Interviewer: The target is a DUF1033 family protein from Macrococcus armenti, with this sequence: MFEVVTIRTEYEGWWLFDDLWESVTDYQCFSSIQSAELYYMKRLEKLRERYKNEQIGKYNIHAFYNNCELEYCEDCGEDVQIFHSLIVFKDKKAYNMPF

The starting minibinder is: QTAEEEEAEEVIFRFYRHWLRKLKRGKLTLEEVIEEFREAIQSLLEEEEFQSPGVRRFILREAEKYIEQFRKIAAQ

This is the structural model for those sequences.
């Protein structure tokens, strides 16, 4: 089972913190890698249209952001950068999608 | 301060924020926060861009400063 997931967090998604599922903003699952790849490429295109900045990290996970999208963190007393990260899971494990 | 140290510092601070929230919200004990934070720092030390001895020493030093912050906060 392949899951194509977008999360909205105060960190780059490739750190895969255990509470990431609480931050899901887009989700689709597929039985085939081919269908997952098609959706993944569509998501990449959409995210690149919406966000000006893109970083690629562990597991080839893409994190997107706009410098002006900040949230005040009451626990730490400062504004924090918001990231939107596209992650693929295969059987609940991070799956390294080619480019 | 080098470019690698600046980059590491930003990531370490993001880690600190993550576990600070768990500590303040009572999701984890102080001991659990320190243990998980140290595990995350070990994962960071495995990144290719942070392999020089000076950068690794910097990362470990910064991490210990944040661990002391966790202790101070838990003591309040």
């Amino acid at each position: 089972m392949f899951e194509v997931v977008t999360i909205r967090t105060e960190y780059e998604g490739w750190w895969l913190f255990d509470d990431l599922w609480e931050s899901v903003t887009d989700y689709q699952c597929f039985s085939s890698i081919q269908s997952a790849e098609l959706y993944y490429m569509k998501r990449l295109e959409k995210l690149r249209e919406r966000y000006k900045n893109e970083q690629i990290g562990k597991y080839n996970i893409h994190a997107f952001y706009n410098n002006c999208e900040l949230e005040y963190c009451e626990d730490c007393g400062e504004d924090v950068q918001i990231f939107h990260s596209l992650i693929v899971f295969k059987d609940k494990k991070a799956y390294n999608m080619p480019f | 301060q080098t470019a690698e140290e600046e980059e590491a510092e930003e990531v370490i601070f993001r880690f600190y924020r993550h576990w600070l929230r768990k500590l303040k919200r009572g999701k984890l004990t102080l001991e659990e926060v320190i243990e998980e934070f140290r595990e995350a720092i070990q994962s960071l030390l495995e990144e290719e861009e942070f392999q020089s001895p000076g950068v690794r020493r910097f990362i470990l030093r910064e991490a210990e400063k944040y661990i002391e912050q966790f202790r101070k906060i838990a003591a309040q």

Designer: All structures and effects here are computed predictions, and none rests on a binding measurement.

Interviewer: The binder's Glu47, in a loop, lies against the target's Lys58 and forms a salt bridge with it. What does Glu47Met do to predicted affinity?

Designer: It leaves it about the same. Methionine gives up Lys58 and rests on the target's Trp15, so the nonpolar contact may roughly repay the lost charge pair. The starting sequence remains the working design.

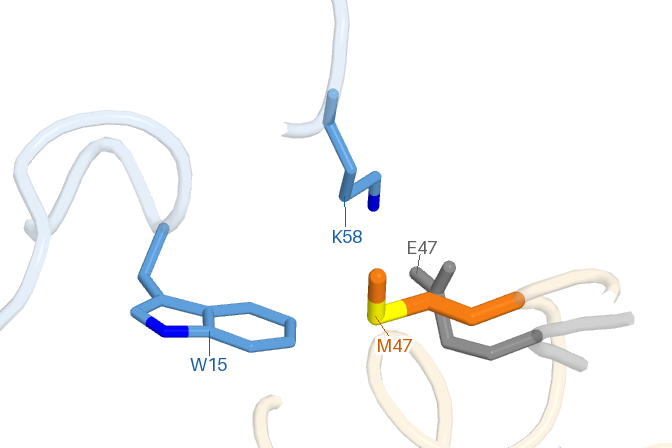
Glu47Met near the target's Trp15 and Lys58, with the old side chain in gray, the new one in orange and target residues in blue. Each close-up shows one of several predicted models, with close polar atoms joined by dashes; the discussion ignores those that don't recur across predictions.

Interviewer: His18, on the binder's first helix, touches the target's Phe17. What's the binding verdict on His18Tyr?

Designer: Favorable: stronger predicted binding. Tyrosine keeps Phe17, reaches the target's Tyr11 and Asp19, and hydrogen-bonds to Asp19. A larger ring tipped with a hydroxyl seems to suit this mix of aromatic and acidic loop residues. The target's Asp18 loses its salt bridge to the binder's Lys22, but also its unfavorable closeness to the binder's Glu36. Tyr18 joins the working design.

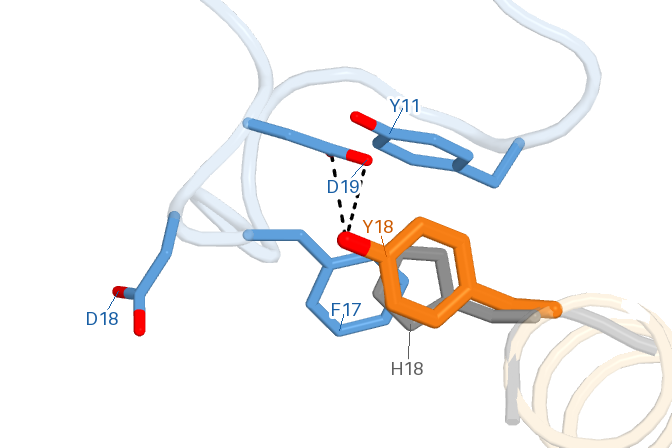
His18Tyr with the target's Tyr11, Phe17, Asp18 and Asp19.

Interviewer: Leu44, on the binder's second helix, sits against the target's Trp15. What's the binding outcome of Leu44Ala?

Designer: A predicted reduction. Alanine only grazes Trp15, probably because a methyl group is too short to cover the ring as leucine does. Leu44 stays.

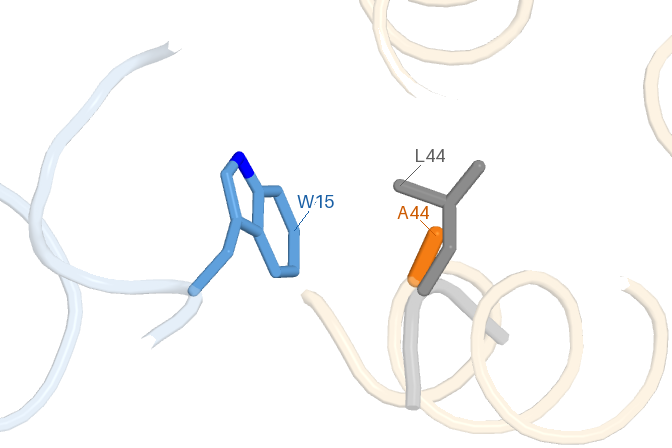
Leu44Ala beside the target's Trp15.

Interviewer: Arg14, on the first helix, forms a salt bridge with the target's Glu12 and leans on its Phe83. Tighter or looser binding after Arg14Phe?

Designer: Looser, in the model. Phenylalanine hardly reaches Glu12 and loses Phe83. Farther off, the binder's Ser43 and Glu47 let go of the target's Lys58, and Leu44 comes off Trp15. Arginine offers both a charge and a long stem for packing, and a rigid, neutral ring apparently cannot replace them. Arg14 is kept.

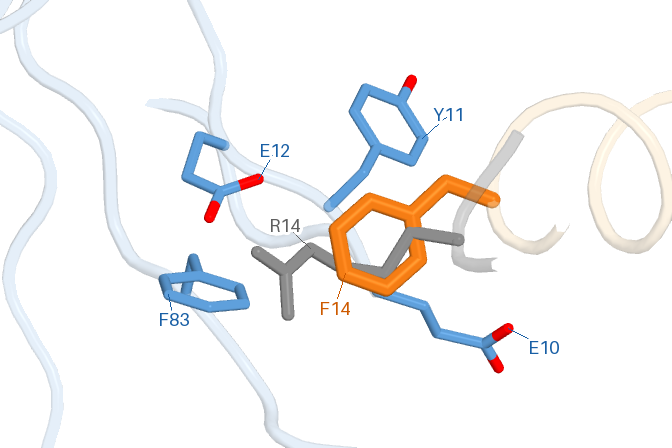
Arg14Phe with the target's Glu10, Tyr11, Glu12 and Phe83.

Interviewer: Back to the binder's Leu44, against the target's Trp15. Is the Leu44Phe mutant a poorer binder than the working design?

Designer: Yes, it is predicted to be poorer. Despite its size, phenylalanine makes only glancing contact with Trp15. The binder's Arg21 gains packing on the target's Glu10, but Arg14 leaves Phe83, Arg17 leaves Cys73, and Ser43 loses its hydrogen bond to Lys58. With alanine also worse, shape seems to matter more than bulk, and leucine stays.

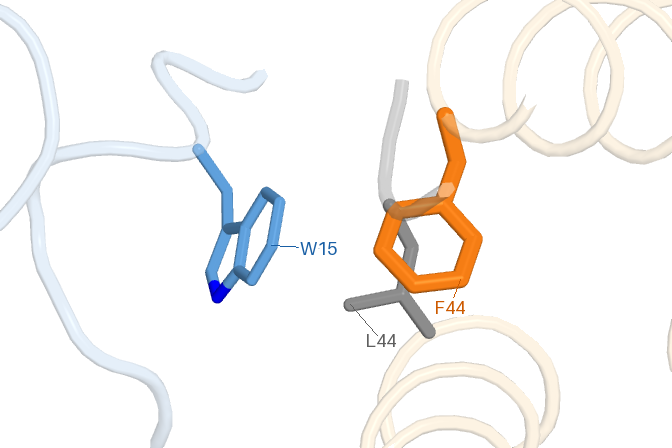
Leu44Phe beside the target's Trp15.

Interviewer: With Tyr18 in place, the binder's Glu47 touches the target's Trp15 and Lys58. What does Glu47Met do to affinity now?

Designer: It raises the predicted affinity. Methionine lies on Trp15, and the binder's Ser43 also settles against that ring, giving up its hydrogen bond to Lys58. The binder's Arg17 loses a salt bridge to the target's Glu10. Here Glu47 has no salt bridge to forfeit, which may be why a previously neutral mutation pays. Met47 is carried forward.

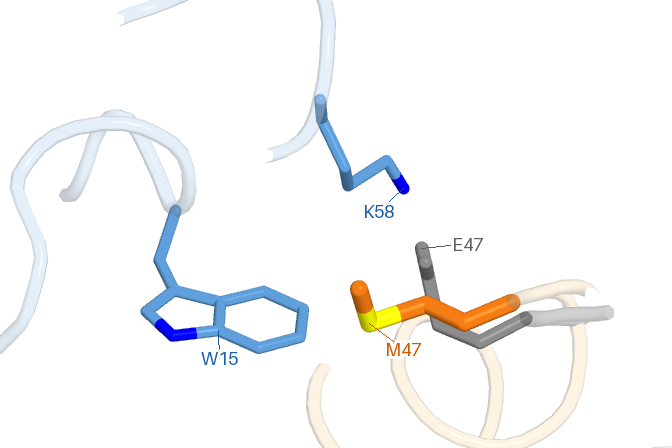
Glu47Met in the Tyr18 background, with the target's Trp15 and Lys58.

Interviewer: The binder's Leu44 still rests on the target's Trp15. What's the verdict on Leu44Glu?

Designer: Unfavorable: weaker binding is expected. Glutamate keeps contact with Trp15 and adds a salt bridge to the target's Lys58, while the binder's Arg21 gains Asp75. However, the binder's Phe13, Arg14 and Tyr18 lose their packing on Glu78, Phe83 and Tyr11, respectively. A charge beside the tryptophan may be costly to shield from water and may shift the binder. Leucine, which beats the small, aromatic and acidic replacements, remains.

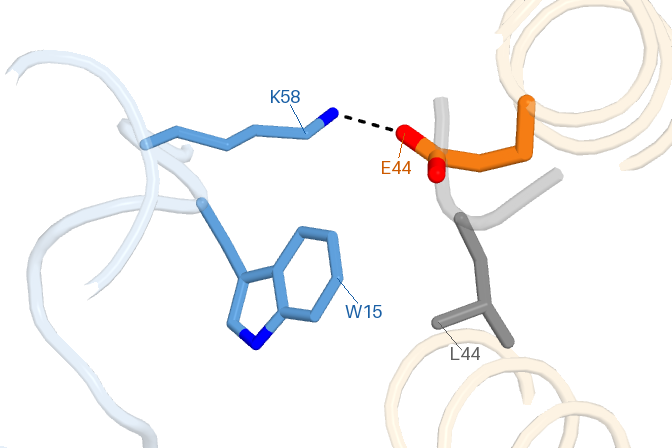
Leu44Glu with the target's Trp15 and Lys58.

Interviewer: Arg17, on the first helix, touches the target's Cys76 and Val80 and pairs with its Glu78. Ala40, on the second, has no stable target contact. What's the outcome of Arg17Asn+Ala40Ser?

Designer: A predicted improvement. Asn17 keeps Cys76 and hydrogen-bonds to Glu78, while Ser40 just brushes the target's Phe17. The binder's Arg21 trades its salt bridge with Asp75 for packing against Asp75 and Cys73. A shorter polar residue may fit well next to Arg21, but neither mutation appears alone, so the credit cannot be assigned. Both enter the working design.

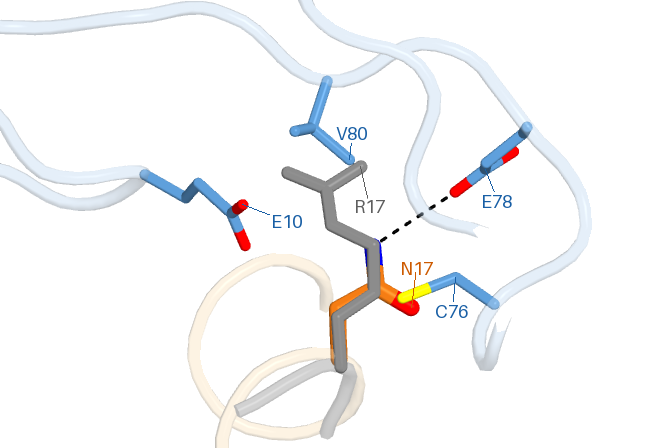
Arg17Asn with the target's Glu10, Cys76, Glu78 and Val80.

Interviewer: Phe15, on the first helix, lies against the target's Trp15 and Phe17. Glu46, on the second, has a salt bridge to its Lys58. Tighter or looser after Phe15Tyr+Glu46Leu?

Designer: Far looser, by prediction. The mutant has no reliable placement on the target, so there are no new contacts to interpret. The added hydroxyl might crowd a nonpolar site, and leucine cannot pair with lysine's charge. Either could be responsible, and neither is kept.

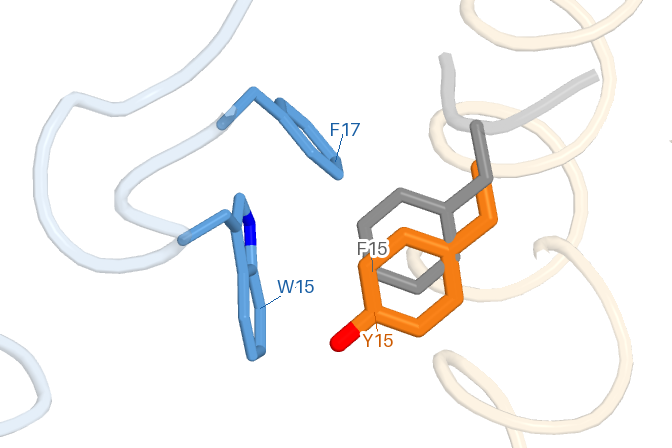
Phe15Tyr with the target's Trp15 and Phe17.

Interviewer: Take the binder's Phe15 again, on Trp15 and Phe17, along with Arg25, a first-helix residue salt-bridged to the target's Asp75. Is Phe15Asp+Arg25Ile a poorer binder than the working design?

Designer: Yes, much poorer in the prediction, and again the docking is uncertain. Aspartate would put a charge against aromatic rings, and isoleucine has no polar group to offer Asp75. Both pairs that alter Phe15 fare badly, which suggests it matters without isolating it. The working design is unchanged.

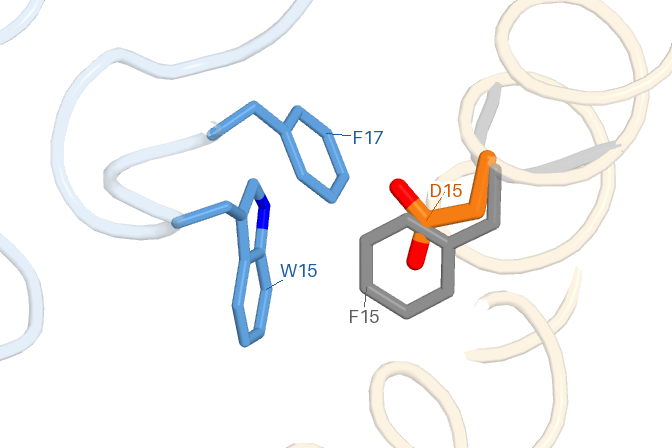
Phe15Asp, laid onto the earlier design's pose, with the target's Trp15 and Phe17.

Interviewer: Glu36, on the second helix, has no lasting contact with the target. What does Glu36Gln do to affinity?

Designer: It leaves predicted affinity essentially alone. Glutamine makes no lasting contact either. The closeness to the target's Asp18 is already gone with Tyr18, so there is probably little repulsion to relieve. Glu36 stays.

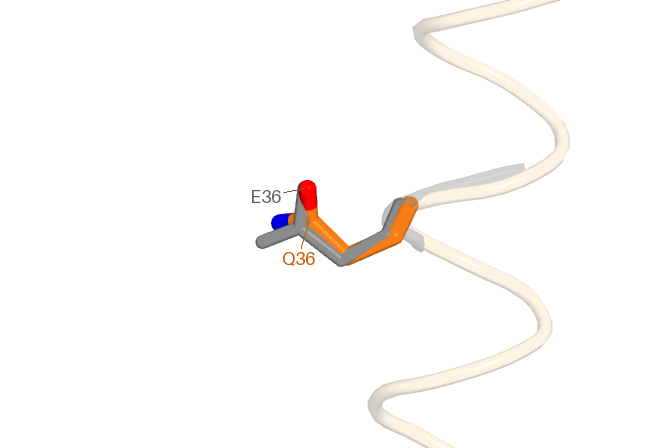
Glu36Gln, with no target residue close enough to be drawn.

Interviewer: The binder's Arg25 still pairs with the target's Asp75. What's the verdict on Arg25Tyr?

Designer: Favorable: the modelled binding is stronger. Tyrosine both hydrogen-bonds to Asp75 and lies against it. The binder's Phe13 gains the target's Cys76 and Val80, and Arg14 gains Tyr11, although Asn17 loses its hydrogen bond to Glu78 and Arg21 leaves Cys73 and Asp75. So Asp75 seems not to need a positive partner at this position, and the first helix may seat better with the ring. Tyr25 is carried forward.

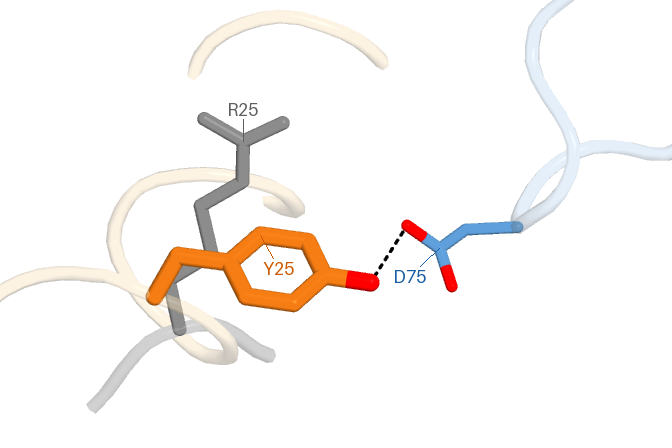
Arg25Tyr beside the target's Asp75.

Interviewer: The binder's Arg14 now touches the target's Tyr11, Glu12 and Phe83, keeping its salt bridge to Glu12. Lys22, on the same helix, pairs with the target's Asp19. What's the outcome of Arg14Met+Lys22Gly?

Designer: A large predicted reduction, with no dependable bound arrangement. Both mutations remove positive charges facing acidic loop residues, and glycine may also destabilize the helix. The result agrees with Arg14Phe, though it cannot be pinned on position 14 alone. Both are discarded.

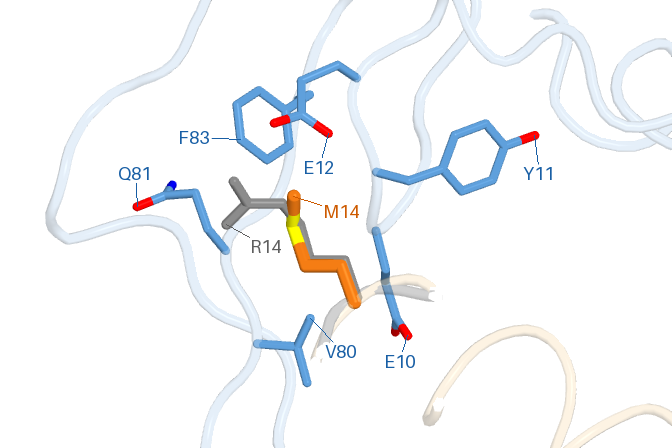
Arg14Met, laid onto the earlier design's pose, with target residues including Tyr11, Glu12 and Phe83.

Interviewer: Arg57, on the binder's third helix, makes no persistent target contact. Tighter or looser after Arg57Ala?

Designer: Neither, really, according to the model. Alanine also stays clear of the target, so the position probably contributes little to binding. Arg57 remains.

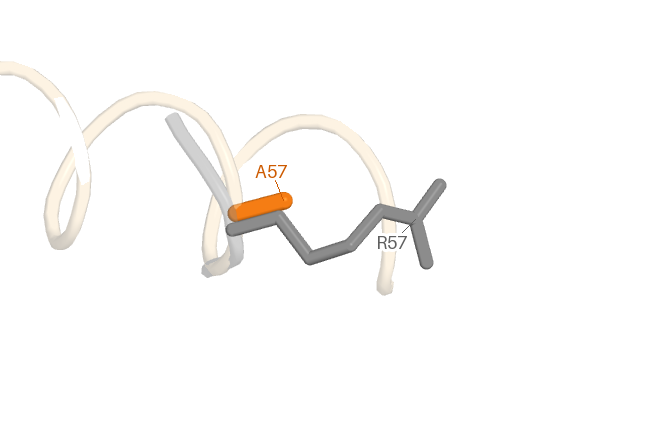
Arg57Ala, with no target residue near enough to be shown.

Interviewer: Phe13, on the first helix, rests on the target's Cys76, Glu78 and Val80, and the binder's Lys22 pairs with Asp19. Is Phe13Trp+Lys22Arg a poorer binder than the working design?

Designer: Yes, far poorer, as computed. Yet Trp13 touches the same residues and Arg22 keeps the salt bridge. The binder's Arg14 loses Tyr11 and Asn17 loses Cys76, while Ser43 gains a backbone hydrogen bond with the target's Lys58 and Glu46 a salt bridge to it. The bigger side chains might nudge the helix, but the contacts don't explain so large a drop. Neither mutation is adopted.

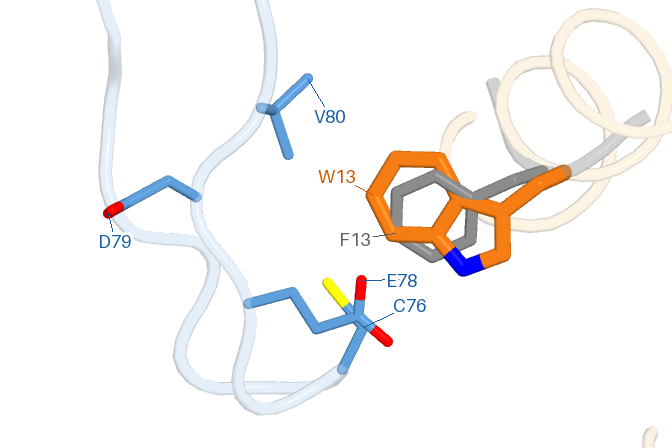
Phe13Trp with the target's Cys76, Glu78, Asp79 and Val80.

Interviewer: Ile59, on the third helix, has no regular contact with the target. What does Ile59Val do to affinity?

Designer: It leaves the predicted affinity about where it is. Valine makes no regular contact either, and a backbone hydrogen bond that appears between the binder's Ser43 and the target's Lys58 brings no evident benefit. Ile59 stays.

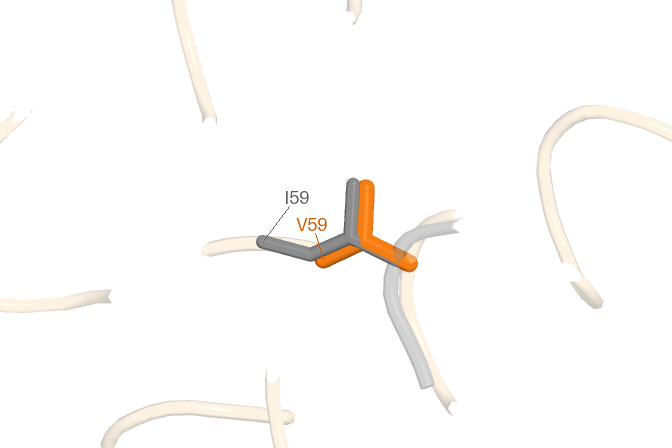
Ile59Val, with no target residue within drawing range.

Interviewer: Which design comes out best overall?

Designer: The one carrying Arg17Asn+His18Tyr+Arg25Tyr+Ala40Ser+Glu47Met. It is predicted to bind far better than the start, with a confidently modelled interface. Its sequence is: QTAEEEEAEEVIFRFYNYWLRKLKYGKLTLEEVIEEFRESIQSLLEMEEFQSPGVRRFILREAEKYIEQFRKIAAQ

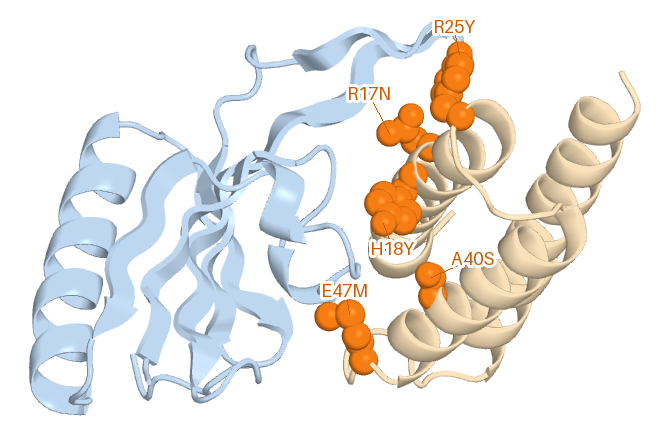
The whole final complex, with the target in pale blue, the binder in pale orange and the side chains that differ from the start as orange spheres.

Interviewer: What does this target want from a binder?

Designer: The predictions favor mostly nonpolar cover for the target's Trp15 and Phe17. The binder's Val11, Phe15, Ser43, Leu44 and Met47 surround Trp15, while Phe15, Tyr18 and Trp19 meet Phe17. Leucine is the best residue tried at 44, and methionine helps at 47 once Tyr18 is present.

Along the first helix, they favor positive or hydrogen-bonding partners for the target's acidic loops. The binder's Arg14 pairs with Glu12, Arg21 with Glu10, Lys22 with Asp19 and Lys24 with Asp75. Tyrosines at 18 and 25 combine packing with hydrogen bonds to Asp19 and Asp75. Phe13 and Asn17 cover the target's Cys76 and Val80, with Asn17 ending up hydrogen-bonded to Glu10, though its benefit is seen only together with Ser40.

The predictions argue against a neutral replacement for Arg14 and against shrinking, enlarging or charging Leu44. They also suggest caution at Phe13, Phe15 and Lys22, where the evidence comes only from paired mutations. Salt bridges to the target's Lys58 appear dispensable, and the mutations away from the interface, at binder positions 36, 57 and 59, offer no expected gain.